A nanobody at the helix and strand of a RelE/StbE toxin

A glutamate on a helix, within reach of a nanobody loop's backbone and side chains, distinguished this site. The target was a type II toxin-antitoxin system mRNA interferase toxin of the RelE/StbE family, from candidate phyla bacteria.

Target sequence: MMNIRFHKNFEKQYKKLKKREQKKVQERLELFLKNPFNSQLNNHSLKGRYTDYRSINITGDLRAIYKFISEEECIFVVVDSHSNLYS

Starting nanobody: QLQLVESGGGLVQAGGSLRLSCTASGFVLIMGWFRQGPGKEREFVASISMHSGTTYYADSVKGRFTISRDNAKNTLYLQMNSLKSEDTAVYYCATGRSFLALRGRIRGYLYWGKGTRVTVSS

Predicted structure:
């Protein structure tokens, strides 16, 4: 059973999001709790300097980045626009 | 540090109403109310998914209690109507980030408030 943790950076970035975006983050994380690989999330592994991290889609532009800590725990570390993540 | 602060407890006559509040200092996904009566184990009262608003109630409170939230204030509420003497307890706000918390299972709740006391007199 998956448990979610949040890094301080994720919480900082979340607080800066517009209210509509914050609502979408909550929606997507609830989907993640039920099924992390729900197709709507586009949950996929990352490469390069993000080795061992994964991404899920929040909106068309917003992404949430996380990694597994163990088989039953993960930590979300970033929520930011695609352009900021890969600029 | 995620902190949960309950308020709204007090003394009320049987048949009366009371509204509990709980403010969270950080990000929450699933929130719930639990209570512990004299000489009893802590028991589930109600839960809510903060985004979807999906709720779950213990049978003993269905129809009398209503859980709700205000996401703008990061606040959880419990409206308690038609109170009975058996509702006397310390009420705890709690949050979890797992499927167990969605189902009202106490093991799914990782962060707890200190509680607020509700006393229902005859």
């Amino acid at each position: 059973m998956m448990n979610i943790r949040f890094h301080k950076n994720f919480e900082k970035q979340y607080k800066k999001l517009k209210k509509r975006e914050q609502k979408k983050v909550q929606e997507r994380l609830e989907l993640f709790l039920k099924n992390p690989f729900n197709s709507q999330l586009n949950n996929h592994s990352l490469k390069g300097r993000y080795t061992d991290y994964r991404s899920i889609n929040i909106t068309g532009d917003l992404r949430a980045i996380y990694k597994f800590i163990s088989e039953e725990e993960c930590i979300f570390v970033v929520v930011d626009s695609h352009s900021n993540l890969y600029s | 540090q995620l902190q949960l602060v309950e308020s709204g407890g007090g003394l009320v006559q049987a048949g009366g109403s009371l509204r509990l509040s709980c403010t969270a200092s950080g990000f929450v996904l699933i929130m719930g109310w639990f209570r512990q009566g004299p000489g009893k184990e802590r028991e589930f009262v109600a839960s809510i998914s903060m985004h979807s608003g999906t709720t779950y109630y213990a049978d003993s409170v269905k129809g009398r209690f209503t859980i709700s939230r205000d996401n703008a204030k990061n606040t959880l509420y419990l409206q308690m109507n038609s109170l009975k003497s058996e509702d006397t307890a310390v009420y705890y706000c709690a949050t979890g980030r797992s499927f167990l918390a969605l189902r009202g299972r106490i093991r799914g709740y990782l962060y707890w408030g200190k509680g607020t006391r509700v006393t229902v007199s005859s």

Numbering ran sequentially along each chain, without an antibody scheme. Initially, binder residues 50 to 52 met that glutamate, target Glu30, while binder Phe27 lay against a largely hydrophobic patch and binder Arg97 paired with a target strand. All structures and outcomes came from computational predictions of the interface, not from measurement.

1. Binder arginine 97 was changed to asparagine and phenylalanine 99 to leucine. Arg97 had paired backbones with target Ile4 and touched Phe6, while Phe99 had rested on target Met1. With these replacements, the binder was predicted to bind far better, and this became the working design. Asn97 kept the pairing and added a hydrogen bond to the target's Ile4 backbone, and Leu99 touched target Met1 and Leu33. A short amide may suit a strand edge, though neither replacement was isolated.

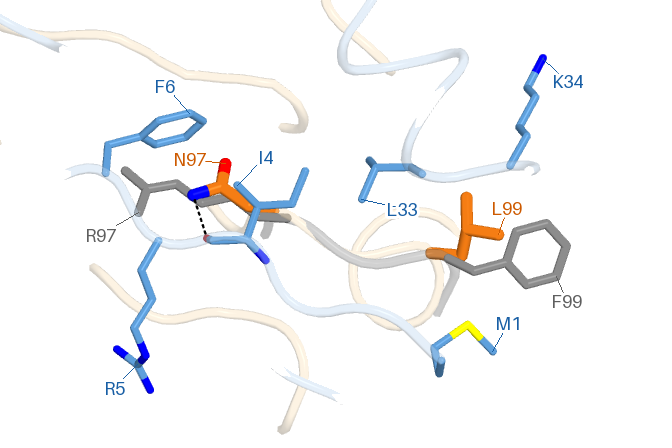
Arginine 97 to asparagine and phenylalanine 99 to leucine near target Met1, Ile4 and Leu33, with old side chains gray, new ones orange and target residues blue. The close-ups each come from a single predicted structure, whose polar contacts are dashed; only those that persist from model to model count as bonds in the text.

2. Binder leucine 100, which had grazed target Met1, was changed to glutamate. Predicted affinity improved over the working design, and the replacement was carried forward. Glu100 settled against Met1, which binder Leu99 released. Its methylene groups may have offered the methionine a better-placed surface.

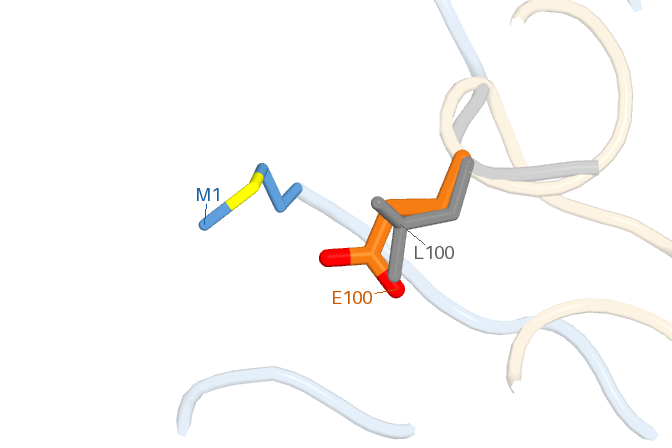
Leucine 100 to glutamate beside target Met1.

3. Binder leucine 29 was changed to valine and serine 49 to tyrosine. The leucine had touched target Phe6 and Leu29, and the serine had scarcely reached target Glu30. In the model, the pair left the binder worse at binding. Val29 kept only target Phe6, while Tyr49 lay on Glu30, which lost its contact and hydrogen bond with binder His51. Either loss might have outweighed binder Phe27's new contacts with target Phe10 and Glu11.

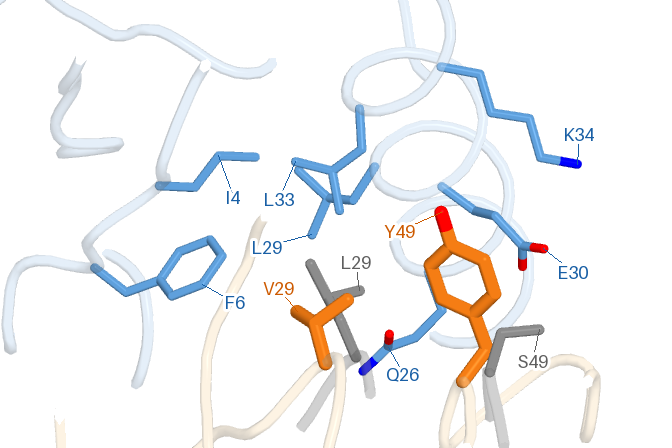
Leucine 29 to valine and serine 49 to tyrosine near target Phe6, Leu29 and Glu30.

4. Binder leucine 29 was changed to arginine and methionine 50 to leucine. The former had touched target Phe6 and Leu29, and the latter's backbone had bonded to target Glu30. For this variant, computed affinity declined steeply. No reliable pose emerged, so a penalty for placing charge against a hydrophobic patch remained conjecture.

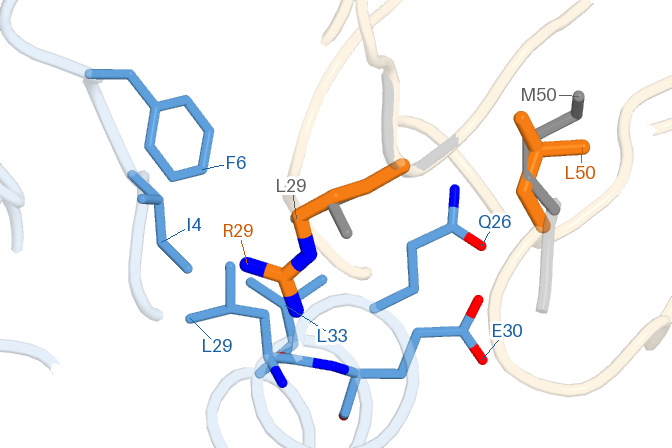
Leucine 29 to arginine and methionine 50 to leucine, laid onto the earlier pose near target Phe6, Leu29 and Glu30.

5. Binder histidine 51 was changed to leucine. It had lain across target Gln26, Glu27 and Glu30, its backbone hydrogen-bonded to Glu30. The replacement left the modelled hold much looser than the working design's. Leu51 touched only Gln26, suggesting that a hydrocarbon fitted this polar stretch poorly, despite a new bond from binder Ser49 to Glu30.

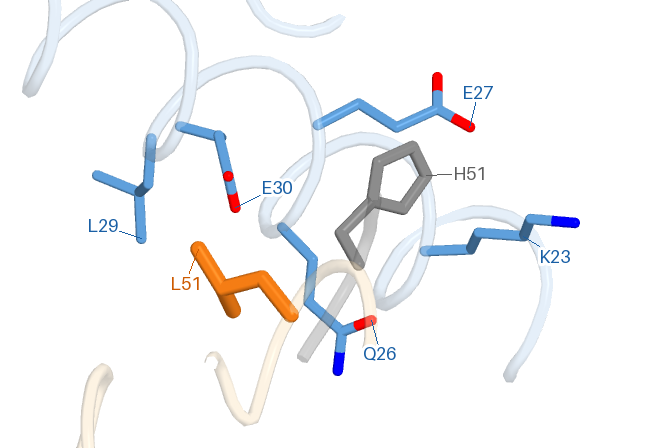
Histidine 51 to leucine near target Gln26, Glu27 and Glu30.

6. Binder histidine 51, with those same contacts, was changed to threonine. On this prediction, binding would be much weaker. Thr51 touched target Gln26 and Glu27, but the backbones of binder residues 51 and 52 no longer bonded to Glu30, although binder Ser49 did. Branching close to the main chain may have unsettled the loop.

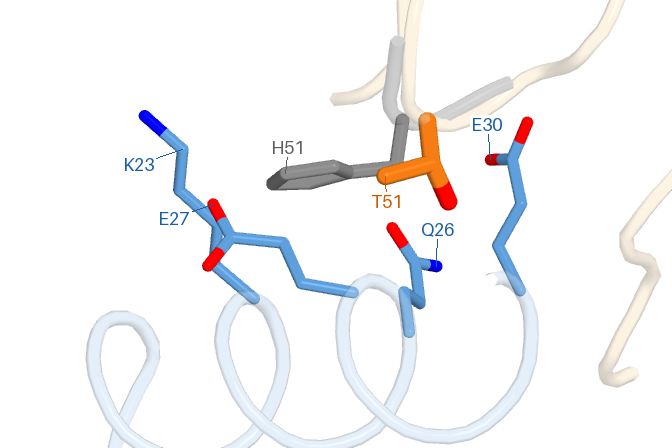
Histidine 51 to threonine near target Gln26, Glu27 and Glu30.

7. Binder leucine 29 was changed to isoleucine and leucine 99 to arginine. The first had touched target Phe6 and Leu29, the second target Leu33 and Lys34. With both made, the binder was expected to bind worse. Ile29 traded target Leu29 for Glu30 and Leu33, and Arg99 moved to target Met1. Altered shape or repulsion from Lys34 could have been responsible.

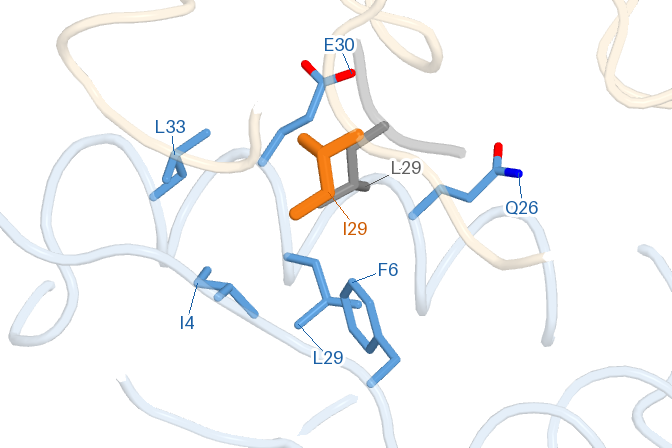
Leucine 29 to isoleucine near target Phe6, Leu29, Glu30 and Leu33.

8. Binder histidine 51 was changed to serine and leucine 99 to proline. The histidine had spanned target Gln26, Glu27 and Glu30, and the leucine target Leu33 and Lys34. Predicted affinity diminished greatly against the working design. Ser51 lost Glu27, Pro99 shifted to target Met1, and binder residues 51 and 52 stopped hydrogen-bonding to Glu30, which took up binder Ser49. Both regions may have contributed.

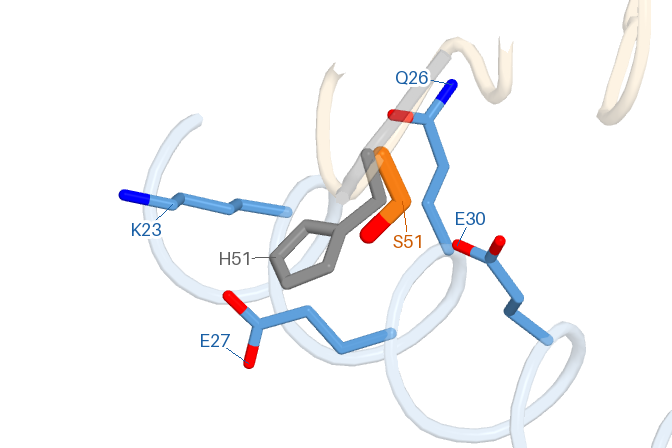
Histidine 51 to serine near target Gln26, Glu27 and Glu30.

9. Binder phenylalanine 27 was changed to tyrosine and serine 52 to lysine. The ring had nestled among target Phe6, Tyr14, Gln26 and Leu29, and the serine had bonded to target Glu30 through backbone and hydroxyl. In the model, the binder appeared far worse at binding. Tyr27 additionally reached target Phe10. Lys52 kept only the backbone bond and approached target Lys34, a plausibly repulsive arrangement, though its share of the loss was unknown.

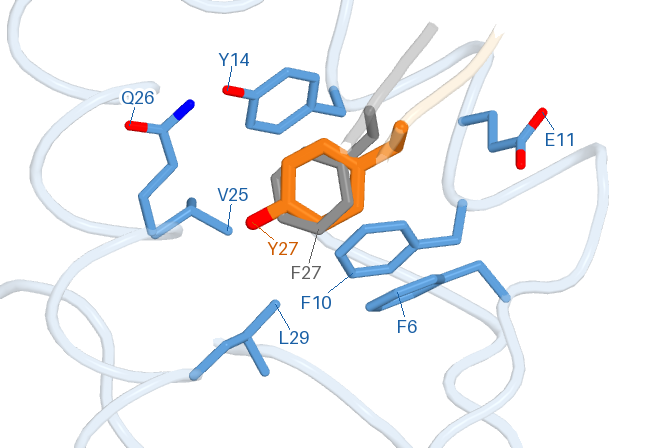
Phenylalanine 27 to tyrosine near target Phe6, Phe10 and Tyr14.

10. Binder serine 98, which had rested against target Asn3, was changed to isoleucine. Computed affinity fell sharply. The variant could not be placed with confidence, so contacts gave no explanation, although extra bulk might have crowded the neighbouring strand pairing.

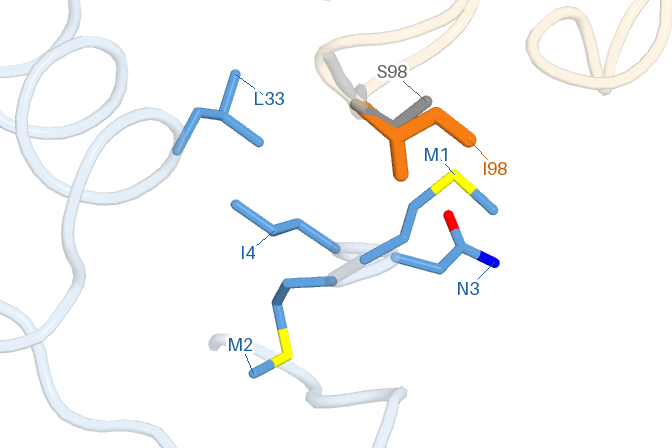
Serine 98 to isoleucine near target Asn3 and Ile4.

11. Binder phenylalanine 27, set among target Phe6, Tyr14, Gln26 and Leu29, was changed to tyrosine alone. This left the predicted hold far looser. Tyr27 kept those neighbours and added target Phe10, so lost contacts were not the explanation. The pocket may have lacked room or a partner for the hydroxyl.

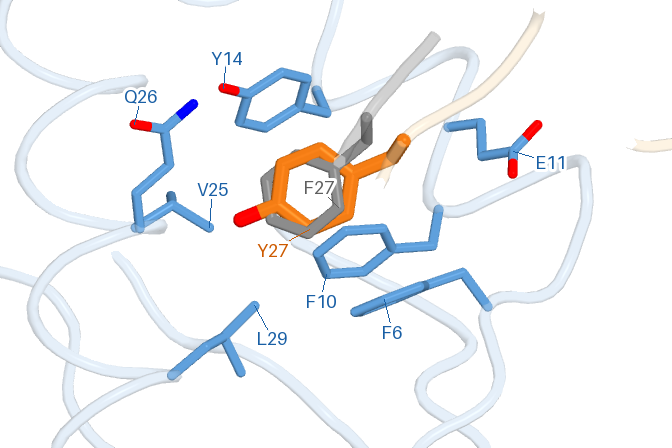
Phenylalanine 27 to tyrosine among target Phe6, Phe10, Tyr14 and Gln26.

12. Binder phenylalanine 27, in the same pocket, was changed to leucine. On this prediction, binding would be much stronger, and the variant became the working design. Leu27 kept target Phe6, Tyr14 and Gln26 but not target Leu29, while binder Leu29 moved from Phe6 to Gln26. A smaller hydrophobic side chain probably fitted with less strain.

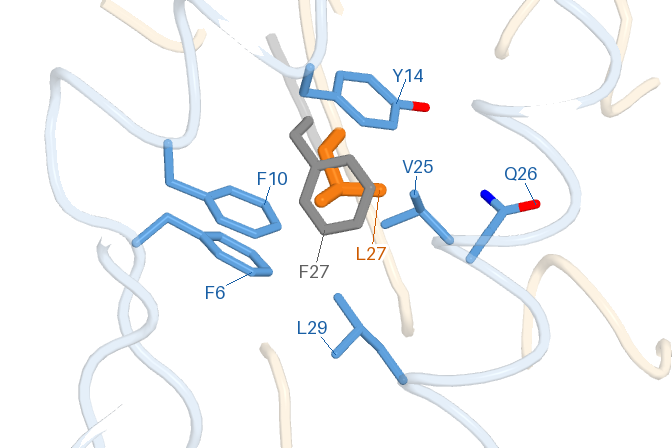
Phenylalanine 27 to leucine among target Phe6, Tyr14 and Gln26.

13. Binder leucine 27 was changed to aspartate and histidine 51 to alanine. The leucine had touched target Phe6, Tyr14 and Gln26, and the histidine target Gln26, Glu27 and Glu30. So altered, the binder was predicted to bind far worse. Asp27 lost Gln26 and set a charge against aromatic rings, probably at a cost in hydration. Ala51 kept its neighbours, but the backbone bonds from binder residues 51 and 52 to Glu30 disappeared, as did binder Asn71's bond to Gln26.

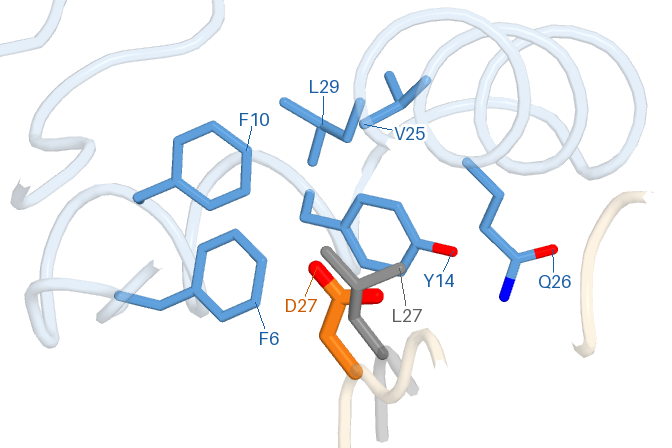
Leucine 27 to aspartate near target Phe6, Tyr14 and Gln26.

14. Binder histidine 51 was changed to serine and leucine 110 to phenylalanine. The histidine had covered target Gln26, Glu27 and Glu30, while the leucine had brushed target Asn3 and Ile4. Predicted affinity was roughly retained, and the working design stood. Phe110 lay on Asn3, and Ser51 preserved the histidine's contacts, including the backbone bond to Glu30, although binder Ser52 lost its side-chain bond. Every poorer variant at position 51 had lacked that backbone bond, suggesting that loop placement mattered more than the ring itself.

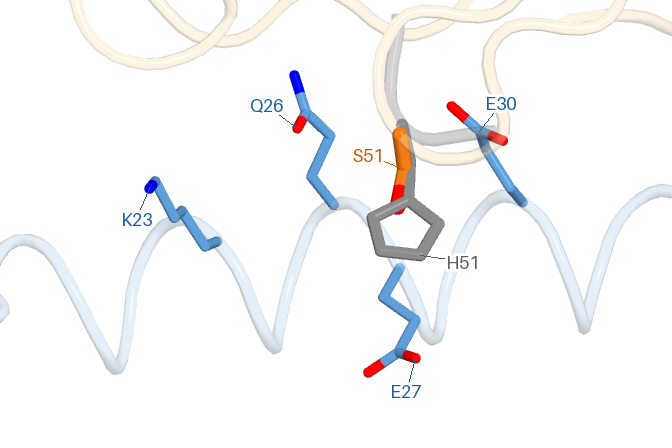
Histidine 51 to serine beside target Lys23, Gln26, Glu27 and Glu30.

15. Binder leucine 99, then resting on target Leu33, was changed to proline. In the model, this left the binder worse at binding. Pro99 touched target Met1 instead. As in rounds 7 and 8, giving up hydrophobic contact with Leu33 was a likely cost.

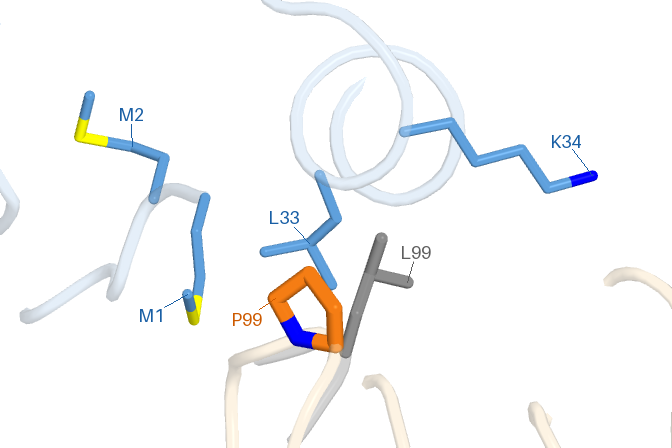
Leucine 99 to proline near target Met1 and Leu33.

16. Binder leucine 110, at the fringe of target Asn3 and Ile4, was changed to serine. Computed affinity held about steady, and the replacement was not kept. Ser110 made no lasting target contact, so the position probably contributed little.

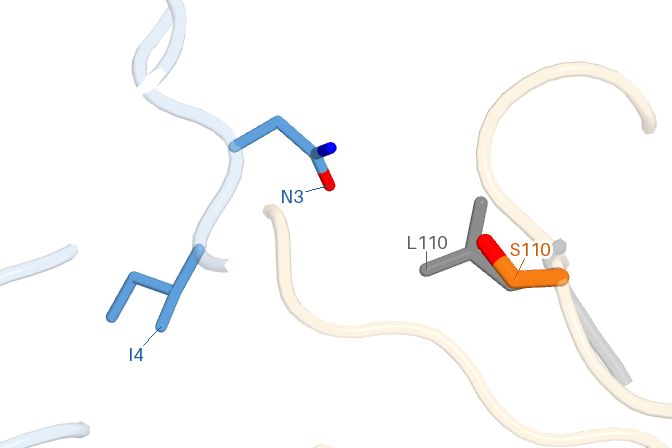
Leucine 110 to serine near target Asn3 and Ile4.

17. Binder serine 52, bonded to target Glu30 through backbone and hydroxyl, was changed to glycine. The modelled hold became looser. Gly52 kept only the backbone bond, and binder Leu29 left target Gln26. Since round 14 had tolerated losing the hydroxyl's bond, added flexibility may also have mattered.

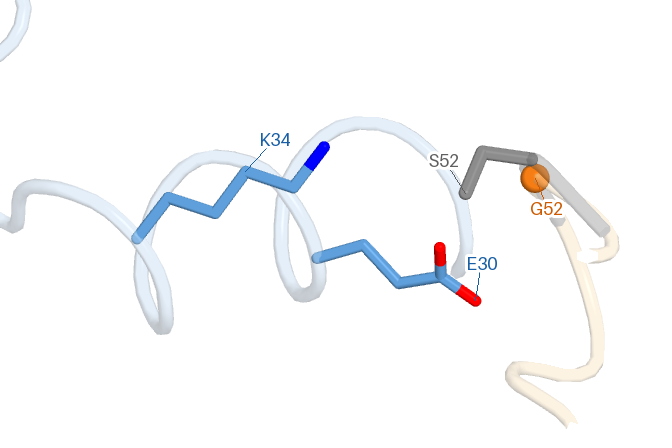
Serine 52 to glycine near target Glu30 and Lys34.

18. Binder isoleucine 30, which had no persistent target contact, was changed to methionine. On this prediction, binding would be about the same, and the working design was retained. Met30 only skimmed target Leu33, apparently too lightly to matter.

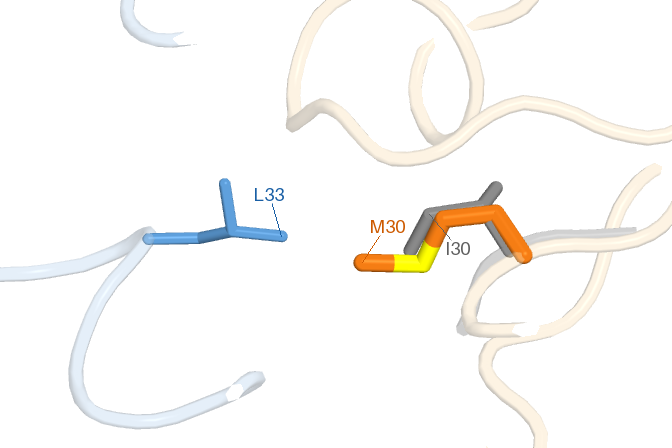
Isoleucine 30 to methionine near target Leu33.

The best design overall came from round 12. It carried Leu27, Asn97, Leu99 and Glu100, and was predicted to bind far better than the start.

Final sequence: QLQLVESGGGLVQAGGSLRLSCTASGLVLIMGWFRQGPGKEREFVASISMHSGTTYYADSVKGRFTISRDNAKNTLYLQMNSLKSEDTAVYYCATGNSLEALRGRIRGYLYWGKGTRVTVSS

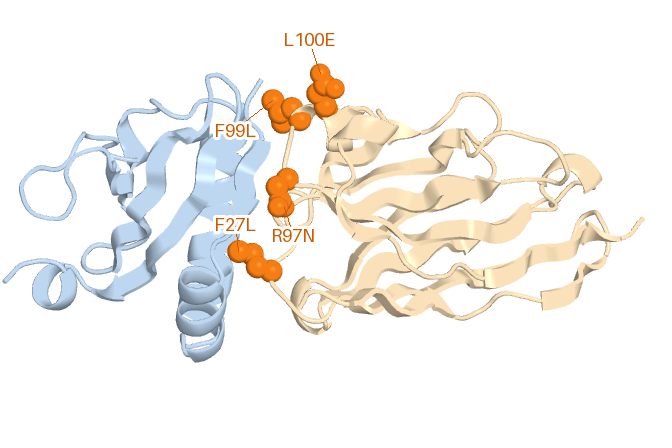
The final complex, with the target pale blue, the binder pale orange and side chains differing from the start as orange spheres.

The predictions favored a medium-sized hydrophobic side chain at binder position 27, against target Phe6 and Tyr14, with leucines at binder positions 29 and 99 meeting target Leu29 and Leu33. Around target Glu30, they favored a loop that kept its backbone hydrogen bonds, as binder His51 and Ser52 did. Along the target's first residues, they favored binder Asn97, tested only alongside Leu99, a small Ser98 against target Asn3, and Glu100 against target Met1. Binder positions 30 and 110 tolerated the replacements tried.

The predictions disfavored tyrosine at binder position 27, leucine or threonine at 51, glycine at 52, isoleucine at 98 and proline at 99. Charged side chains at 27, 29, 52 and 99 also accompanied weaker predicted binding, though each was tried only with a second replacement.